# Mutations in a minibinder against a DUF2442 domain-containing protein

A loop tyrosine, flanked in sequence by an arginine and a glutamate, stood out in the binding site of this DUF2442 domain-containing protein from Rhodospirillales. A helical, 77-residue minibinder lay across the site.

Target sequence: MRTPRIKSVTTLPGFKLRLEWDVGQISVVDIADIIDRYEIFAPIRENPARFDQVTIGEYGYDLHWSDLMEIPCTQLWQRSQVQAAE

Starting binder: SDKYFKQLIEMAIEDLELQIDELKDDFDDYEDKGEVEEFIAEFEALLEGLKQGSREAYDKYKSIVLNGRPDLIPRKQ

Predicted structure:
């Protein structure tokens, strides 16, 4: 099965993302653990307002906050499925 | 730093393993199976390089996988 690609993104409080997928699903995904886990995301921890400066990568393959601050669609989709399957 | 790069590698490995599984699972959906076999072989070689911590493999992964190259492989109607 092909992981859906990201069509749109909106940031929400608490390091959450509202995502529209190219298959028509809309998800709210919590990524606070990713922000806390990786050293690359330190600029967002130091200035949480930077979380709102997200863009969608080419073809919806990932989300970018910088060249190296990026999250692939596969991890976001997995999280959306766990949270929705409740 | 080394910890920083190791974390990038970890994320790339997880993504690439899923991408390889998708190509294999959908193999019969592709018009040119030889082209898909080449992508699978290239991705598996990249995965091995990532597991060894290769920066060259990471740079290539970003150039190929994150730029959506797999979506350009034609599927049957």
């Amino acid at each position: 099965m092909r992981t859906p690609r990201i069509k749109s993104v909106t940031t929400l409080p608490g390091f959450k993302l509202r995502l529209e997928w190219d298959v028509g699903q809309i998800s709210v995904v919590d990524i606070a653990d990713i922000i806390d886990r990786y050293e690359i995301f330190a600029p967002i921890r130091e200035n949480p307002a930077r979380f709102d400066q997200v863009t969608i990568g080419e073809y919806g393959y990932d989300l970018h906050w910088s060249d190296l601050m990026e999250i692939p669609c596969t991890q976001l989709w997995q999280r959306s499925q766990v949270q929705a399957a409740e | 730093s080394d910890k920083y790069f190791k974390q990038l590698i970890e994320m790339a490995i997880e993504d690439l393993e899923l991408q390889i599984d998708e190509l294999k699972d959908d193999f019969d959906d592709y018009e040119d199976k030889g082209e898909v076999e080449e992508f699978i072989a290239e991705f598996e070689a990249l995965l091995e390089g990532l597991k060894q911590g290769s920066r060259e493999a990471y740079d290539k992964y970003k150039s190929i996988v994150l730029n959506g190259r797999p979506d350009l492989i034609p599927r049957k109607q």

All structures and effects described here were predicted by models, and none was tested experimentally. Each variant was made from and compared with the parent, the best design up to that point. Target residues are marked as such, and all others belong to the binder.

## M11→K

M11→K was predicted to diminish binding. In the first helix, M11 had rested against target Y38 and I71, and with lysine the binder could not be placed reliably. A charge probably suited this hydrophobic patch poorly.

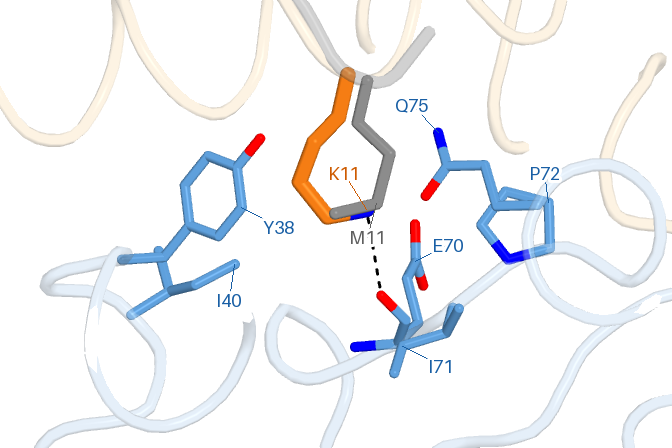
M11→K near target Y38 and I71, with the old side chain gray, the new one orange and target residues blue. The close-ups each come from a single predicted structure, whose polar contacts are dashed; the text goes by what most predictions agree on, which may be fewer bonds.

## M11→K and V65→A

Combining M11→K with V65→A was predicted to be damaging. Alanine shortened a fourth-helix side chain that had touched target Y61. The complex was again uncertain, which the lysine alone could explain.

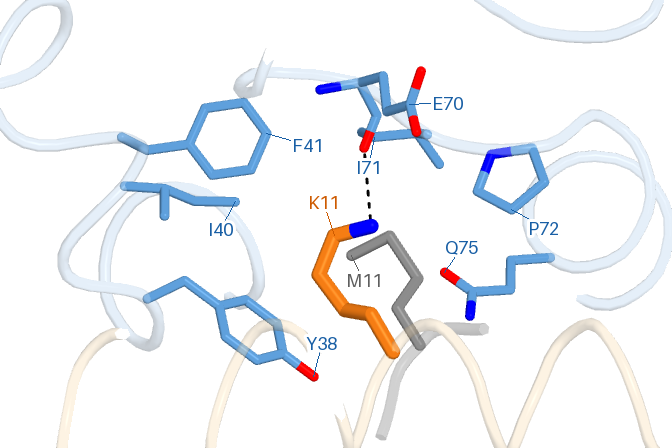
M11→K among target Y38, F41 and I71.

## D15→Y, D26→Y and D71→N

D15→Y, D26→Y and D71→N together were predicted to diminish binding, and no dependable arrangement emerged. D15 had touched target P72 and hydrogen-bonded to T74, D26 had grazed the target's N-terminus, and D71 had formed salt bridges with target R2 and R5. Added bulk or lost charge could have been responsible.

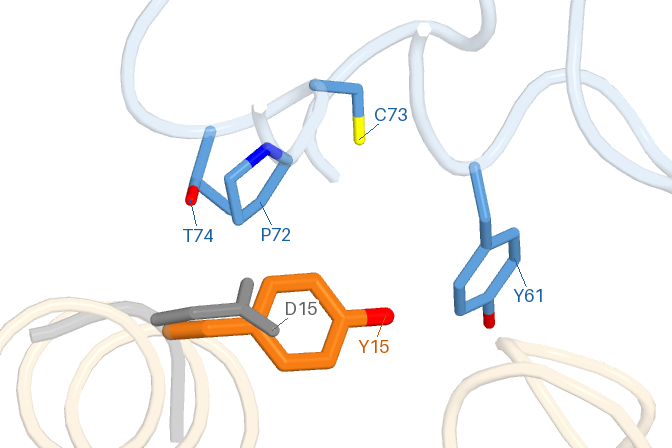
D15→Y near target Y61, P72 and T74, with the variant laid onto the parent's pose.

## Q7→E and D59→L

Q7→E with D59→L was predicted to be tolerated, with little change, and the parent stayed. Q7 had hydrogen-bonded to the backbone of target R37 and E39. Glutamate bonded to the backbone of target E39 and I40 instead, still touching Y38, perhaps an even trade. Position 59 made no lasting contact.

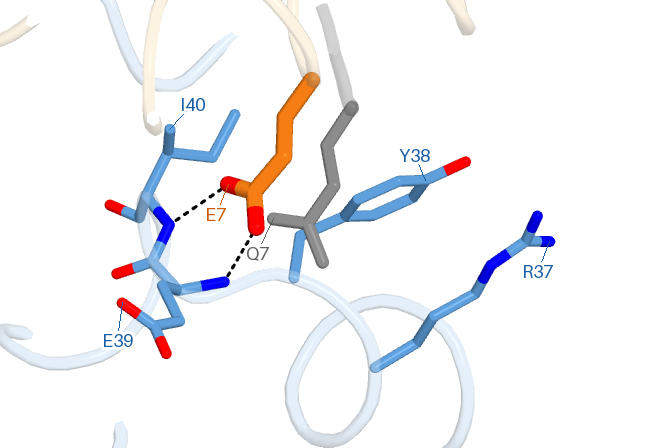
Q7→E beside target R37, Y38, E39 and I40.

## E10→Y, D15→E and P70→F

The set E10→Y, D15→E and P70→F was predicted to be damaging and left the binder's position unresolved. It removed the acid paired with target R37 and lengthened the one bonded to target T74, while P70 had no regular partner. The effects could not be separated.

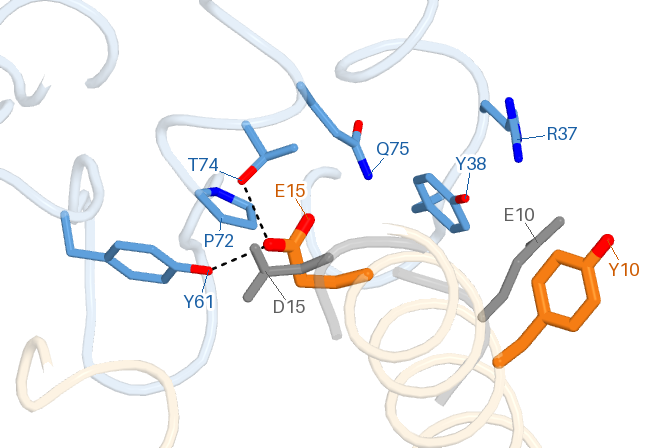
D15→E and E10→Y with target R37, P72 and T74.

## Y4→I and Q7→M

With Y4→I and Q7→M, binding was predicted to diminish, and no clear complex formed. Isoleucine replaced a ring that had covered target I40 and L68, and methionine lacked glutamine's polar tip for bonding to the target backbone. Either loss might have loosened this end of the first helix.

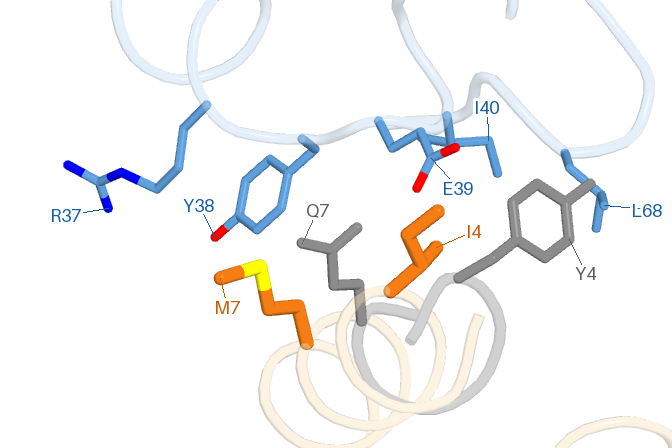
Q7→M and Y4→I near target E39, I40 and L68.

## K3→E, Y4→F and K62→W

K3→E, Y4→F and K62→W were jointly predicted to be damaging, with the docking left in doubt. K3 had paired with target E39, and K62, in the third helix, with target E70. Losing these charge pairs seemed a likelier cause than losing the tyrosine hydroxyl, though none was tested alone.

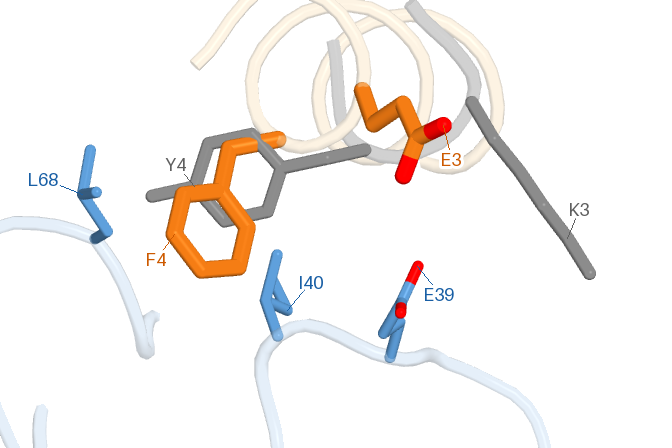
Y4→F and K3→E beside target E39, I40 and L68.

## D15→R and G68→Y

Introducing D15→R and G68→Y was predicted to diminish binding. A long cation replaced the short acid bonded to target T74, and a ring replaced a glycine that had just brushed target Y59. Crowding was possible, but the model was too uncertain to show it.

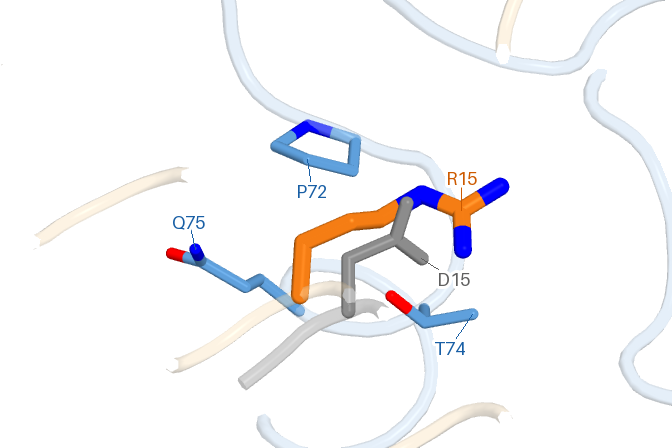
D15→R near target P72, T74 and Q75.

## E10→R and P70→L

The pair E10→R and P70→L was predicted to be damaging and gave no trustworthy complex. Arginine may have repelled target R37, the former partner of E10. Replacing P70 could also have altered the fourth helix.

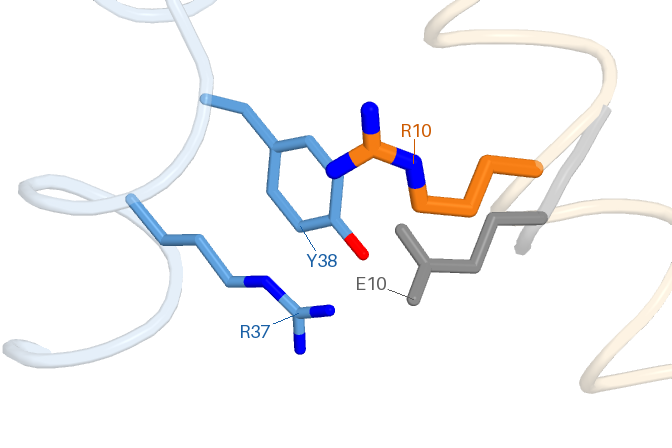
E10→R beside target R37 and Y38.

## L18→E

On its own, L18→E was predicted to diminish binding. Leucine had leaned on target T74, and with glutamate the binder found no well-defined position. A fairly long, charged side chain apparently fitted poorly against this target helix.

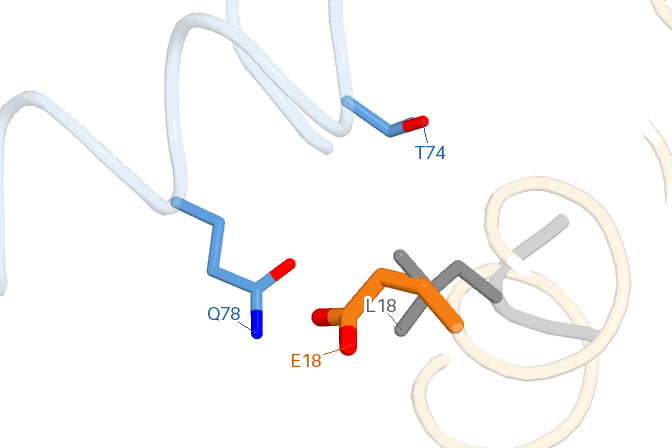
L18→E near target T74 and Q78.

## Q7→E and L8→K

Q7→E with L8→K was predicted to boost binding, and this variant became the parent. E7 again gripped the backbone of target E39 and I40. Where L8 had only skimmed target L68, K8 hydrogen-bonded to its backbone and formed a salt bridge with target E70, although K62 lost its bond to the target D67 backbone. Since Q7→E had changed little alongside D59→L, the lysine probably supplied the gain.

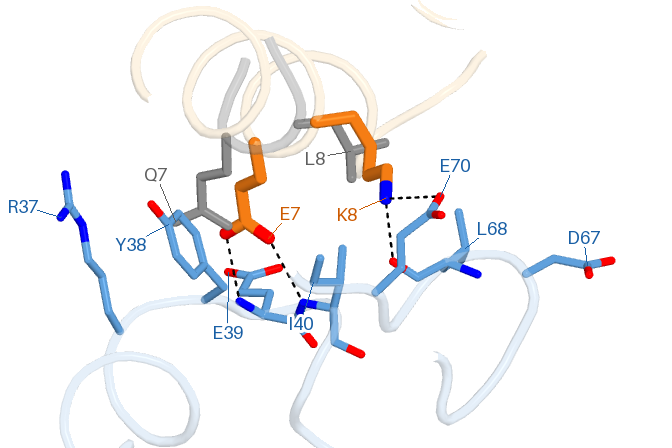
Q7→E and L8→K with target E39, I40, L68 and E70.

## K60→Y, V65→I and G68→K

Together, K60→Y, V65→I and G68→K were predicted to be advantageous and were carried forward. I65 kept the contact with target Y61, K68 settled against target Y59, and Y60 stayed off the interface. Elsewhere, R75 reached target R2, while E10 lost its bridge to target R37 and E22 fitted less closely against target T3. Better coverage of the tyrosines may have outweighed these losses.

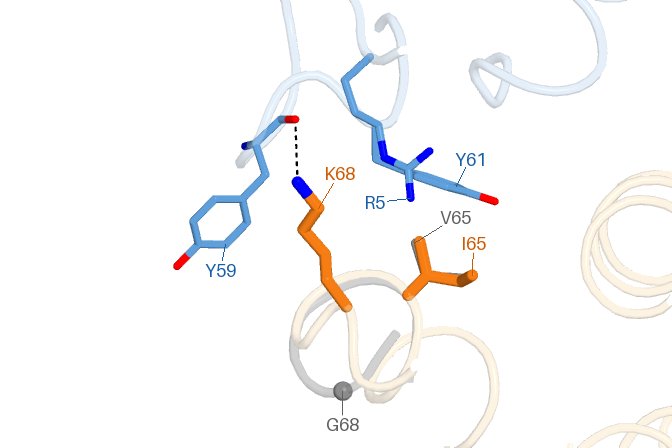
V65→I and G68→K near target Y59 and Y61.

## K8→L and D15→N

K8→L with D15→N was predicted to diminish binding sharply. Leucine touched target I40 and L68 but gave up the lysine's hydrogen bond and salt bridge. N15 kept target P72 and T74 but lost Y61, which D15 had hydrogen-bonded in this parent. Q19 and I65 also let go of target Y61, and D71 lost its bridge to target R2, though E10 regained target R37.

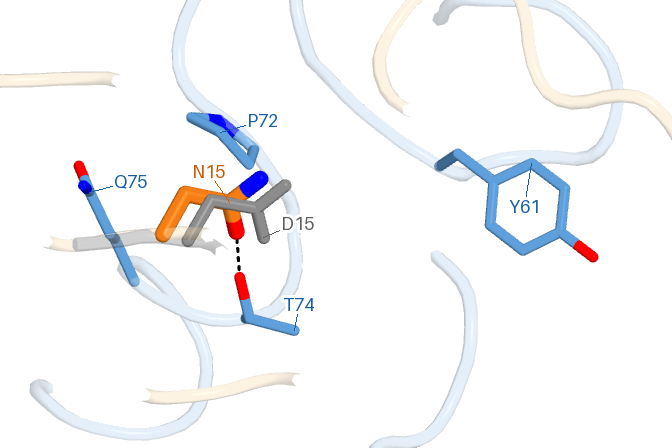
D15→N among target Y61, P72 and T74.

## D15→N and D71→E

Paired with D71→E, D15→N was predicted to be damaging. Positions 15, 19 and 65 again parted from target Y61, suggesting that aspartate helped organize that region. The longer E71 hydrogen-bonded to target Y61 and kept the salt bridge with target R5, but not with R2.

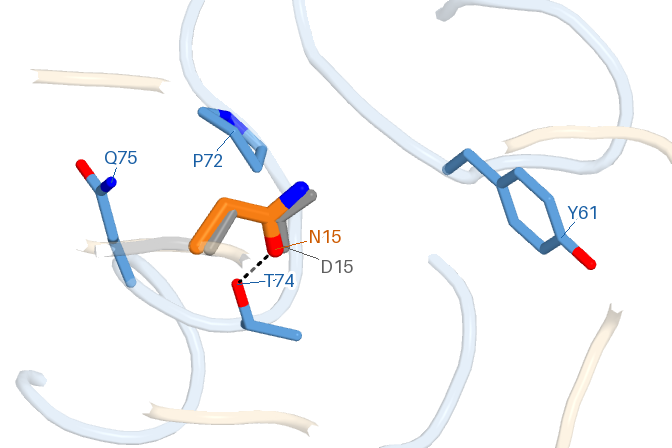
D15→N with target Y61, P72, T74 and Q75.

## L18→A

The single mutation L18→A was predicted to boost binding and gave the next parent. Alanine still touched target T74. E14 gained a salt bridge with target R37 and E22 closed in on target T3, while M11 and E14 lost contacts with target Q75, and Q19 with target T74. The smaller side chain may have let the first helix seat better.

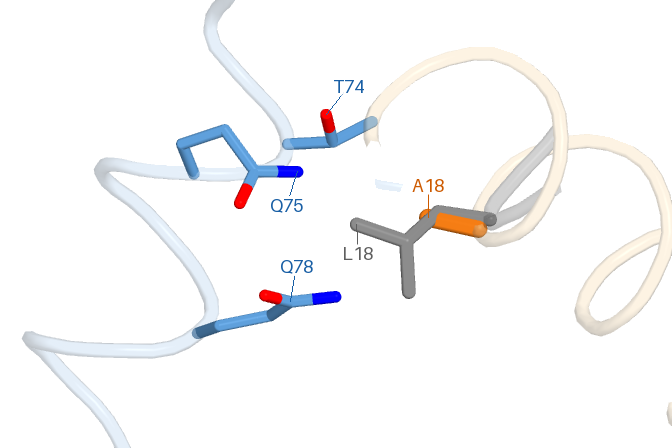
L18→A facing target T74, Q75 and Q78.

## E7→G and D71→E

E7→G plus D71→E was predicted to be severely damaging, leaving no credible docking. Glycine removed the side chain that held the target's Y38–I40 loop, and it also tends to destabilize helices. It was the likelier cause, since an earlier variant with D71→E had still docked.

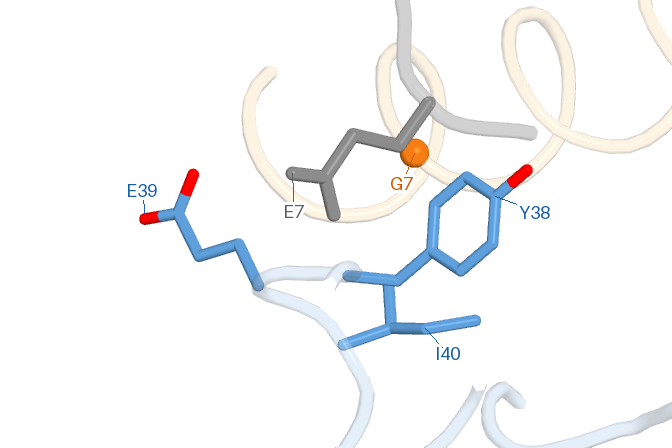
E7→G beside target Y38, E39 and I40.

## E10→Q and A18→H

For E10→Q with A18→H, binding was predicted to diminish greatly. Glutamine dropped the salt bridge that E10 made with target R37 in this parent. Histidine touched target T74 and hydrogen-bonded to Q78, and M11 reached target I71, yet these contacts did not compensate. Renewed bulk at position 18 was a plausible cause, though not an isolated one.

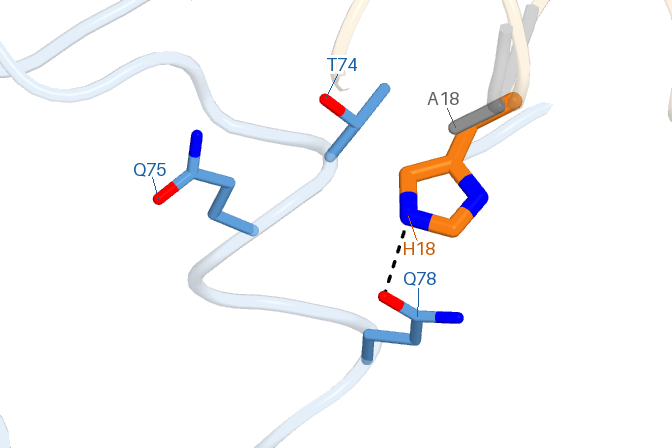
A18→H near target T74, Q75 and Q78.

## E10→D and A41→K

E10→D and A41→K were predicted to be advantageous, and both were kept. The shorter D10 no longer reached target R37, K41 in the second helix had no steady partner, and D71 drew back somewhat from target R2. The contacts did not explain the gain, but E10's salt bridge appeared dispensable.

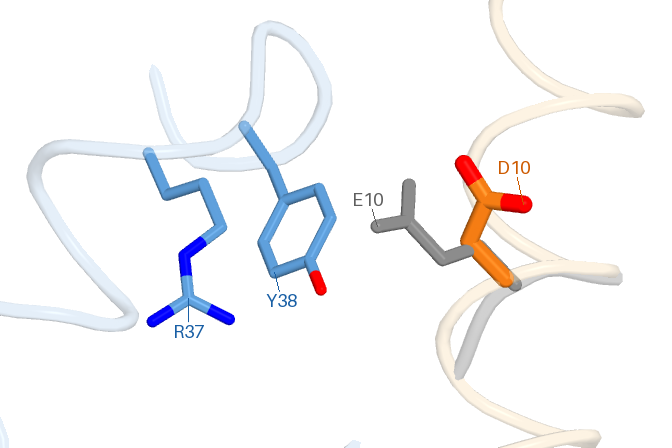
E10→D near target R37 and Y38.

## E7→K and K68→R

Making E7→K and K68→R was predicted to be highly damaging, and the binder could not be located with confidence. Unlike glutamate, lysine cannot accept hydrogen bonds from backbone amides such as those of target E39 and I40. That probably mattered more than the conservative swap beside target Y59.

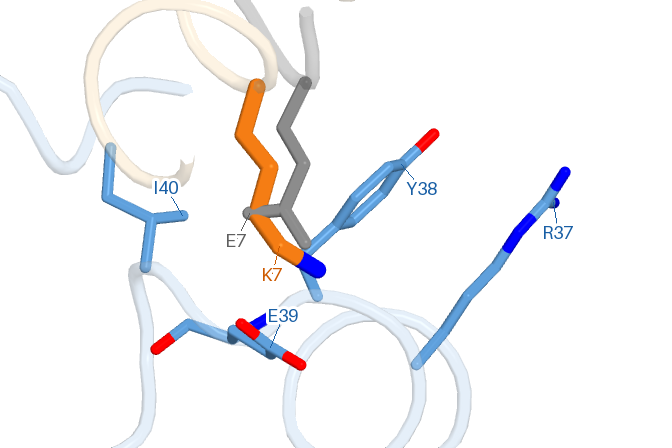
E7→K beside target R37, Y38, E39 and I40.

## The final design and what the target wants

The best design carried Q7→E, L8→K, E10→D, L18→A, A41→K, K60→Y, V65→I and G68→K. It was predicted to bind far better than the start, with a confidently modelled interface.

Final binder: SDKYFKEKIDMAIEDLEAQIDELKDDFDDYEDKGEVEEFIKEFEALLEGLKQGSREAYDYYKSIILNKRPDLIPRKQ

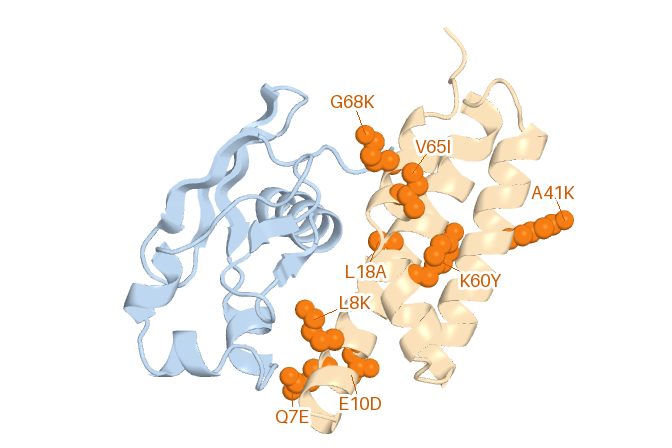
The final complex, with the target pale blue, the binder pale orange and side chains that differ from the start as orange spheres.

The predictions favored a first helix anchored by a hydrogen-bond acceptor at position 7, for the backbone of target E39 and I40, and by lysine at 8, for target L68 and E70. Beside these, Y4 covered target I40 and L68, and the nonpolar M11 met target Y38. Near target T74, they favored aspartate at 15 and a small, nonpolar residue at 18.

Complementary charges lined the site: K3 with target E39, E14 with target R37, K62 with target E70, and D71 with target R2 and R5. E22 and D26 hydrogen-bonded to the target's N-terminus, while I64, N67 and K68 covered target Y59 and Y61. Several of these positions were never varied.

The clearest changes to avoid were lysine at 11 and glutamate at 18. With less certainty, because other mutations accompanied them, the predictions also disfavored glycine, methionine or lysine at 7, arginine or tyrosine at 10, histidine at 18, and every replacement tried for D15.